# Tuning a nanobody against an ANTAR domain protein

The starting design was a 125-residue nanobody (VHH) set against helices of an ANTAR domain-containing protein from Aneurinibacillus danicus. All structures here were modeled, so every effect on binding is a prediction rather than a measurement.

Target sequence: MDMTKEIHQLKIRLKERKVIDKAKEILAELKNISLAEAYQMLRLKAMSDRQSIETVSRSIVTAYDLIQIEKGKSKNHS

Starting nanobody: QVQLQESGGGLVQAGGSLRLSCAASGRTSSLWGMGWFRQAPGKEREFVAAIHLFLDRTKYVDSVKGRFTISRDNSKNTVYLEMNSLKPEDTAVYYCGASKAPNALRLSVSNIDYWGQGTQVTVSS

Here is the predicted structure of the unmutated complex.
């Protein structure tokens, strides 16, 4: 078995998990809901759009970052 | 695929208030954002307000900030525009628009996928 291919696959899954976790945190904070409820929102949107949870999550993170850039007249998000 | 129905327009005196509603039906789960646009006679349709349906963040054109509030009902596919301190220059046909684009706070006429039929708002001096 090729250990290099296994490590690559694990890195891909970790990267996907990181973006999903960030999207959950964003939604939970902004909507004042649990992480479980935030994940449910992502899952339902992914099913509706016929896209992966990662793709939906990346869209959320990208939109959130654009909002922060427009507020970038301050040094920190607050 | 998505149908938008505006309501709540009418005639009001300057300084008055109106609340517009936009009910969405059909494949509404495909939407990322909804917003309000307006078109005065002889002018182009212009952006008024937007709400991102996932982030619940809002954006307004400068001329309505502090007077207008966009909101939505979480249990319904309905978006509202609360209009206070109305001025004669707010007179227009108000259109509800909906977008499938994930960057829904940057709504413009060119990135709206679905339009309502419009509702007239007239503000008398």

Numbering runs sequentially along each chain and follows no antibody scheme.

In the nanobody's CDR1, S29 and L31 made hydrogen bonds around target K45 and S48, while W32 lay against target K45, S59 and I60. In CDR2, F54 and L55 covered a largely nonpolar surface, and D56 and K59 paired with target K31 and E70, respectively. CDR3 reached target S59, I67 and E70.

Each round made substitutions in the parent, meaning the best design up to that point.

## 1. D56G

In CDR2, D56 formed a salt bridge with target K31. Replacing it with glycine tended to worsen predicted binding. The variant could not be placed reliably on the target, perhaps because it had lost the charge pair and gained backbone flexibility.

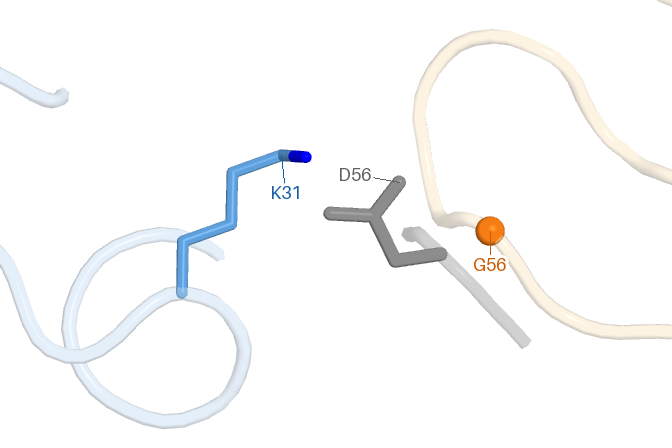
D56G beside target K31, with the old side chain gray, the new one orange and target residues blue. Here and below, any dashes link polar atoms that lie close in one sampled model; the discussion ignores those that don't recur across predictions.

## 2. F54Y and L105V

F54 in CDR2 touched target L27, M41, K45 and I60, and its backbone hydrogen-bonded to K31. L105 in CDR3 rested on target I67. F54Y with L105V gave a better predicted binder, which became the parent.

Y54 kept those contacts except L27, and V105 still reached I67. Tyrosine preserves the ring while adding a hydroxyl, but the contacts did not explain the gain, and neither substitution could be credited alone.

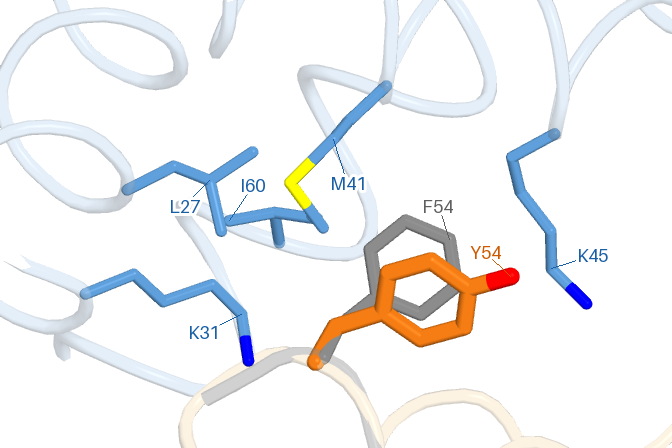
F54Y among target L27, K31, M41, K45 and I60.

## 3. Y54S and D56N

Y54S removed the ring lying against target M41, K45 and I60, while D56N neutralized the partner of target K31. The variant's predicted hold was far looser than the parent's. No dependable binding arrangement emerged, plausibly because nonpolar packing and a salt bridge were given up together.

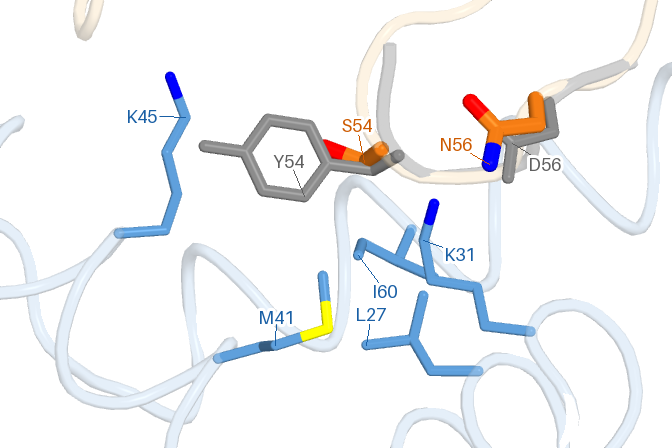
Y54S and D56N overlaid on the parent's pose, near target L27, K31, M41, K45 and I60.

## 4. S29V and R57K

S29 in CDR1 hydrogen-bonded to target S48 and, through its backbone, K45. R57 in CDR2 lay against target I67, near the like-charged K71. S29V with R57K conferred little change in predicted binding, so the parent stayed.

V29 kept the backbone bond and packed against S48, while K57 behaved much like arginine. Elsewhere, L53 gained a backbone bond to target K31 and Y54 left target I60. These small exchanges may have balanced out.

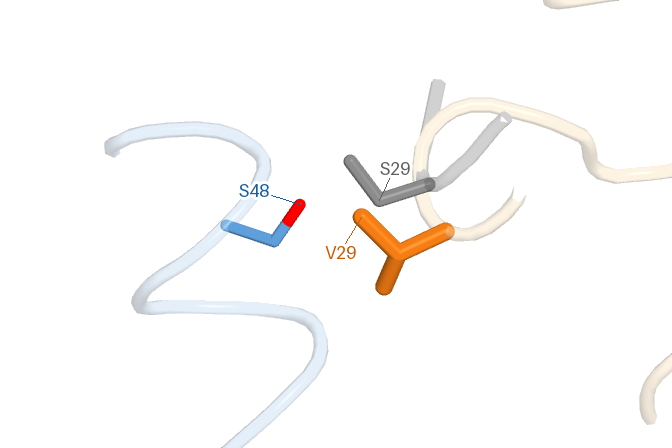
S29V next to target S48.

## 5. Y54F and L55F

Y54F took the hydroxyl off the ring at target M41, K45 and I60. L55F enlarged its CDR2 neighbor, which nestled among target L30, A63, Y64 and I67. Together they worsened predicted binding greatly, leaving the nanobody's position uncertain.

The starting design had accommodated F54, so crowding at 55 was the likelier cause, though it was not tested separately.

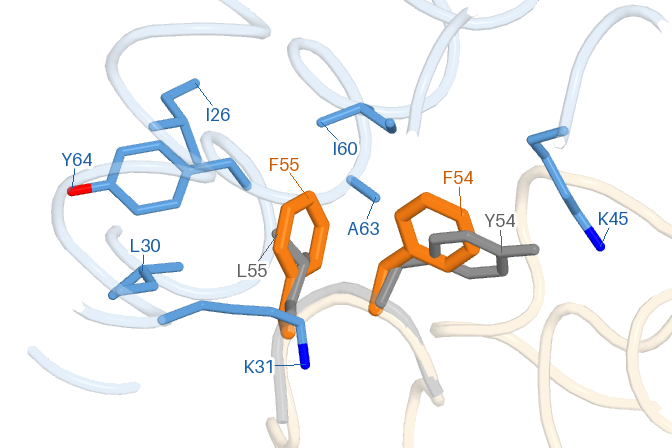
L55F and Y54F among target I26, L30, K31, K45, I60, A63 and Y64.

## 6. L31K and L55I

L31 in CDR1 made a backbone hydrogen bond to target K45, and L55 sat against target L30, A63, Y64 and I67. L31K with L55I made a far worse predicted binder, with no settled placement.

Lysine may have brought unwelcome positive charge near K45, or isoleucine, which branches closer to the backbone, may have fitted leucine's space poorly.

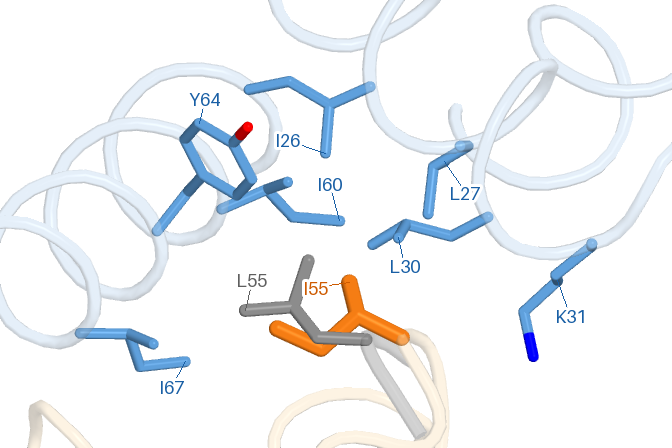
L55I overlaid on the parent's pose, among target I26, L27, L30, K31, I60, Y64 and I67.

## 7. P102N

P102 in CDR3 rested against target S59. With asparagine there, the modeled hold was firmer, and the variant became the parent.

N102 hydrogen-bonded to the backbone of S59, which proline, lacking a donor, could not do. That bond probably helped, although the other loops also adjusted. S30 gained a backbone bond to target S48, L53 took over Y54's backbone bond to target K31, and Y54 reached target L27.

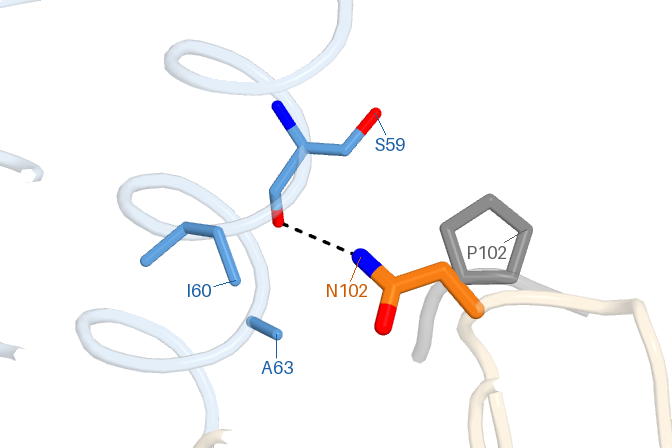
P102N beside target S59, I60 and A63.

## 8. S30W

S30 in CDR1 used its backbone to hydrogen-bond with target K45 and S48. S30W conferred diminished predicted binding.

W30 kept only the K45 bond, while neighbors R27 and L31 lost their bonds to target S48 and K45, respectively. The bulky ring apparently disturbed this parent's CDR1 without adding packing.

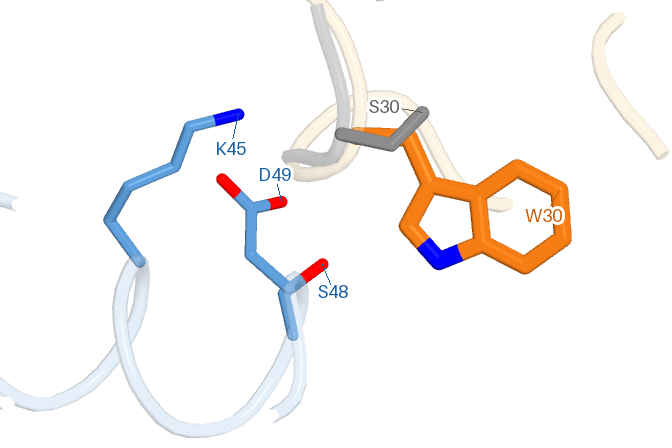
S30W near target K45, S48 and D49.

## 9. Y54L and R106K

Y54 now spanned target L27, M41, K45 and I60, whereas R106 in CDR3 had no lasting target contact. Y54L with R106K sharply worsened predicted binding, and the complex could not be modeled with confidence. Loss of the well-packed ring seemed the likelier cause, but the pair could not establish that.

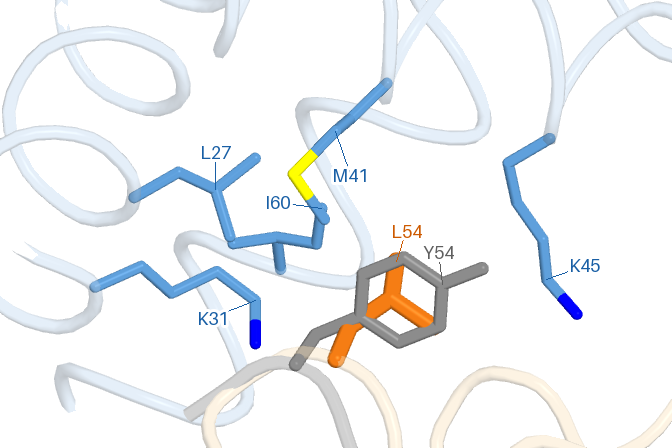
Y54L among target L27, K31, M41, K45 and I60.

## 10. D56G

D56 still paired with target K31 in the N102 parent. Here D56G gave a worse predicted binder. Glycine made no consistent contact with the target, and the agreement with round 1 suggested that the salt bridge mattered in both backgrounds.

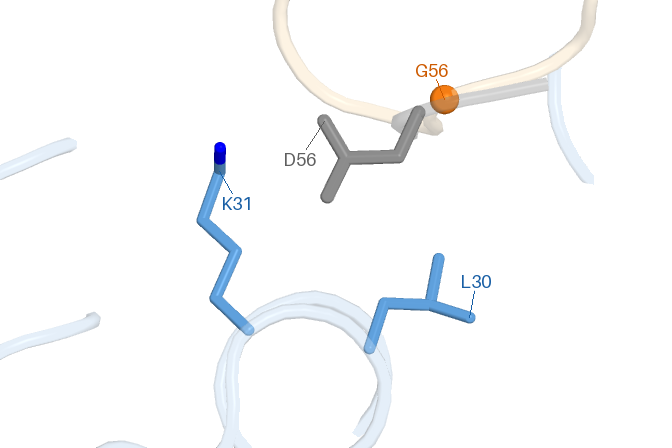
D56G near target L30 and K31.

## 11. N102Y

N102Y replaced the amide that hydrogen-bonded to the backbone of target S59. The predicted hold was looser than the parent's.

Y102 packed against target S59 and T62. Y54 regained its backbone bond to target K31 but left L27, and S30 lost its bond to target S48. Like proline, tyrosine offered packing where a compact hydrogen-bond donor seemed to fit better.

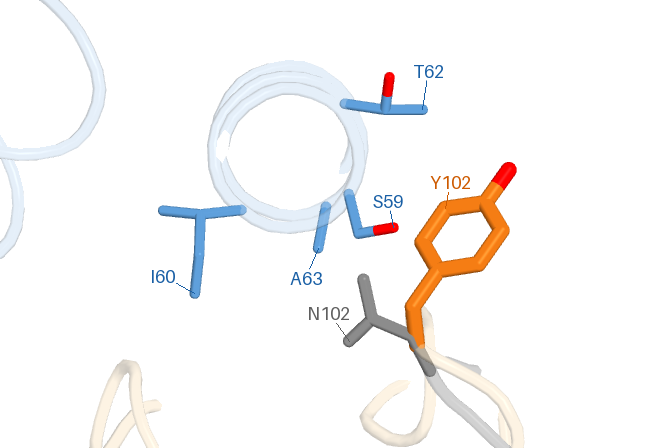
N102Y beside target S59, I60, T62 and A63.

## 12. Y54L

Y54L alone replaced the ring touching target L27, M41, K45 and I60. It conferred greatly diminished predicted binding.

L54 kept K45 and I60 and took over L53's backbone bond to target K31, but missed L27 and M41. New contacts from S29 to target S48, and from W32 to target D49 and V56, did not compensate. Leucine probably lacked the reach and flat face of an aromatic ring, which could also account for round 9.

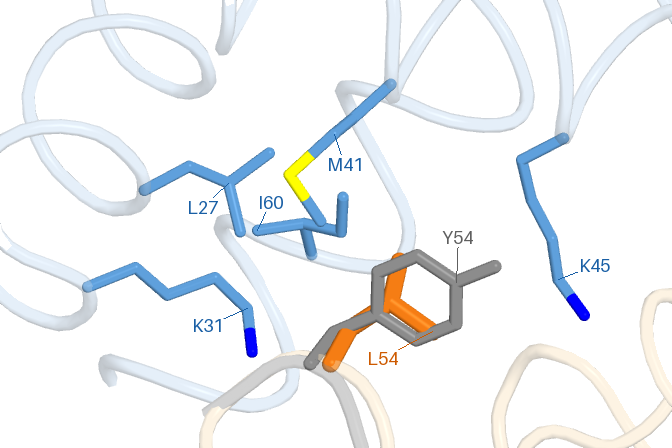
Y54L with target L27, K31, M41, K45 and I60.

## 13. R57K and V105L

R57 lay against target I67, while V105 no longer touched the target consistently. R57K with V105L tended to improve predicted binding, and both were carried forward.

K57 reached target L30 as well as I67, and the restored L105 met I67. A104 settled against target A63 and L66, and N102 added a bond to the side chain of target S59. Meanwhile S30, Y54 and L55 let go of target S48, L27 and I67, respectively. Closer seating of CDR3 may explain the gain, though neither substitution was isolated.

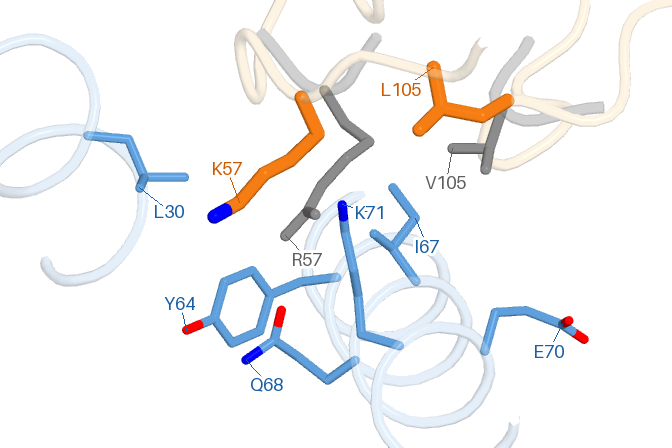
R57K and V105L near target L30, Y64, I67, Q68, E70 and K71.

## 14. R27N

R27 in CDR1 hydrogen-bonded to the backbone of target S48. R27N yielded a far worse predicted binder.

N27 bonded to the S48 side chain instead, and S29 lost its own bond there. K57 left target L30 and N102 lost its bond to the target S59 side chain, although the contacts given up in round 13 returned. The shorter residue may have shifted the whole nanobody, but the contacts did not fully explain so large a loss.

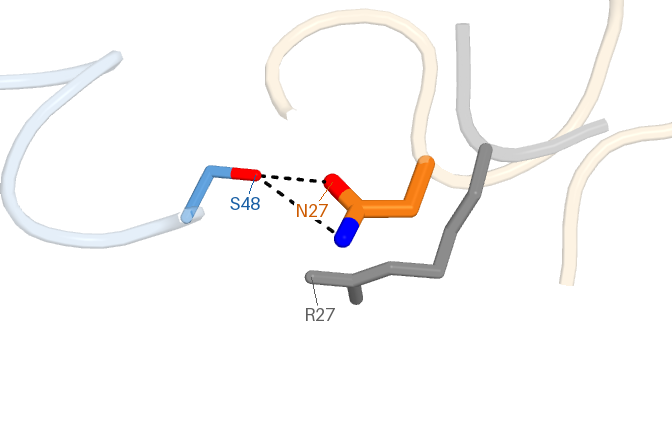
R27N next to target S48.

## 15. N102K and R106N

N102 hydrogen-bonded to target S59, and R106 now formed a salt bridge with target E70. With N102K and R106N, the predicted hold was far looser.

K102 only grazed target T55 and S59, and N106 found no regular partner. A104 left target A63 and L66, and K57 left L30. Removing both polar attachments probably unseated CDR3, despite some contacts regained in the other loops.

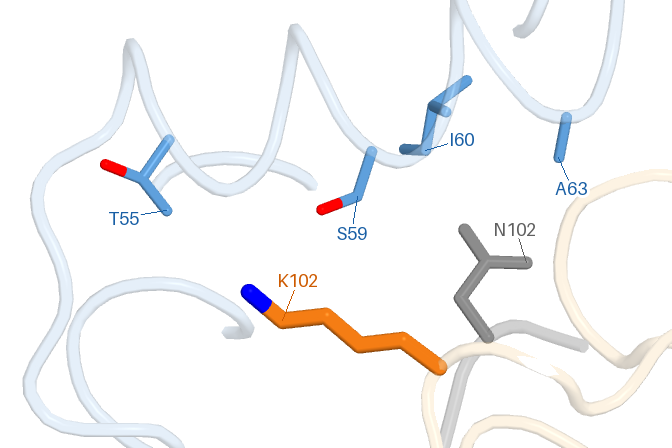
N102K near target T55, S59, I60 and A63.

## 16. S30W

In this parent, S30 made a backbone bond only to target K45. S30W conferred essentially no change in predicted binding and was not kept.

W30 preserved that bond, which needs no particular side chain. The S48 bond lost in round 8 was already absent, so tryptophan may have had less to disturb.

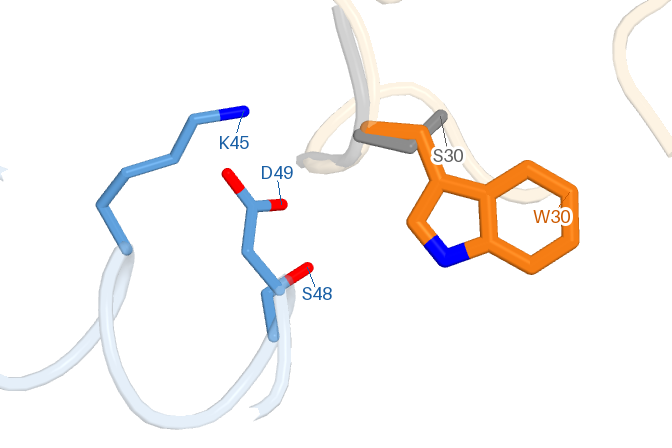
S30W beside target K45, S48 and D49.

## 17. H52Y

H52 in CDR2 only brushed target A63. H52Y greatly worsened predicted binding, and no reliable placement was found. So light a contact did not explain the result. The larger ring may have crowded the interface or distorted CDR2.

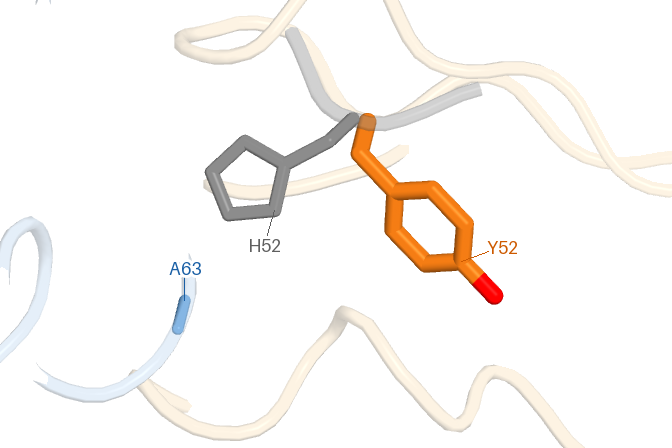
H52Y next to target A63.

## 18. L55R

L55 sat among target L30, A63 and Y64. L55R produced a far worse predicted binder whose position remained unresolved.

Burying a long, charged side chain in this nonpolar patch would probably be costly. Rounds 5 and 6, although paired, suggested that shape mattered here too.

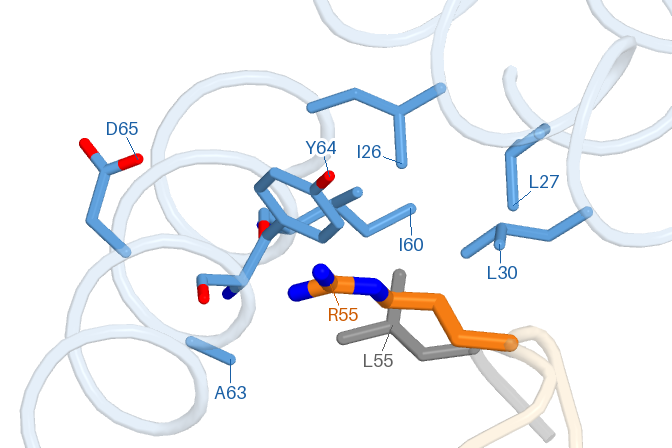
L55R overlaid on the parent's pose, among target I26, L27, L30, I60, A63, Y64 and D65.

## 19. L105Y and R106E

L105 rested on target I67, and R106 paired with target E70. With L105Y and R106E, the modeled hold was looser than the parent's.

Y105 only skimmed target A63 and L66, and E106 made no lasting contact. N102 lost its bonds to target S59 and K57 left L30, while a few older contacts returned. Poor ring fit, repulsion between the glutamates, or both could have displaced CDR3.

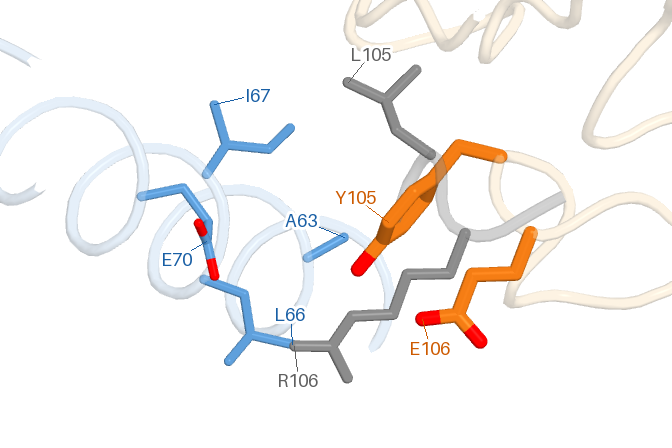
L105Y and R106E near target A63, L66, I67 and E70.

## The final design

The best design came from round 13. It carried F54Y, R57K and P102N, with position 105 back at leucine. It was predicted to bind far better than the start, through a confidently modeled interface.

Final nanobody: QVQLQESGGGLVQAGGSLRLSCAASGRTSSLWGMGWFRQAPGKEREFVAAIHLYLDKTKYVDSVKGRFTISRDNSKNTVYLEMNSLKPEDTAVYYCGASKANNALRLSVSNIDYWGQGTQVTVSS

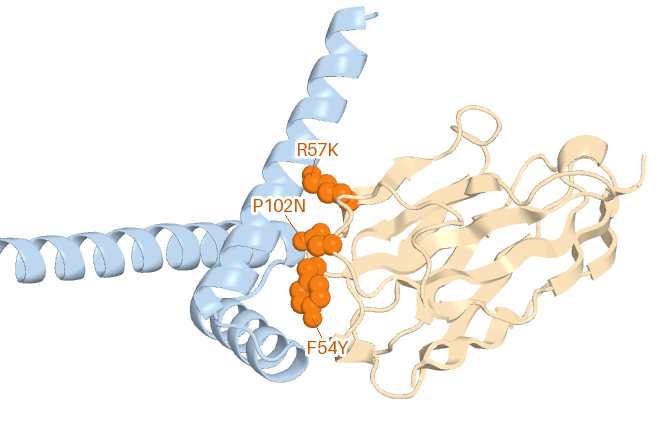
The final complex, with the target pale blue, the nanobody pale orange and side chains differing from the start as orange spheres.

## What this target wants from a binder

The predictions favored a closely fitted CDR2: an aromatic ring at 54 against target M41 and K45, leucine at 55 against target L30, A63 and Y64, and aspartate at 56 opposite target K31. Histidine was preferred to tyrosine at 52.

In CDR3, they favored a compact hydrogen-bond donor, asparagine, at 102 facing target S59. The best design also placed nonpolar A104 and L105 along target A63, L66 and I67, with K57 alongside and positive R106 opposite target E70, though these were never tested singly. In CDR1, arginine was preferred to asparagine at 27 near target S48. W32 packed against target K45, S59 and I60 but was never varied.

The models argued against removing the ring at 54 or the charge at 56, putting charge at 55, or lengthening the side chain at 102. Paired substitutions also cast doubt on reshaping 55 and on removing the positive charge at 106. Tryptophan at 30 brought no predicted benefit in either parent.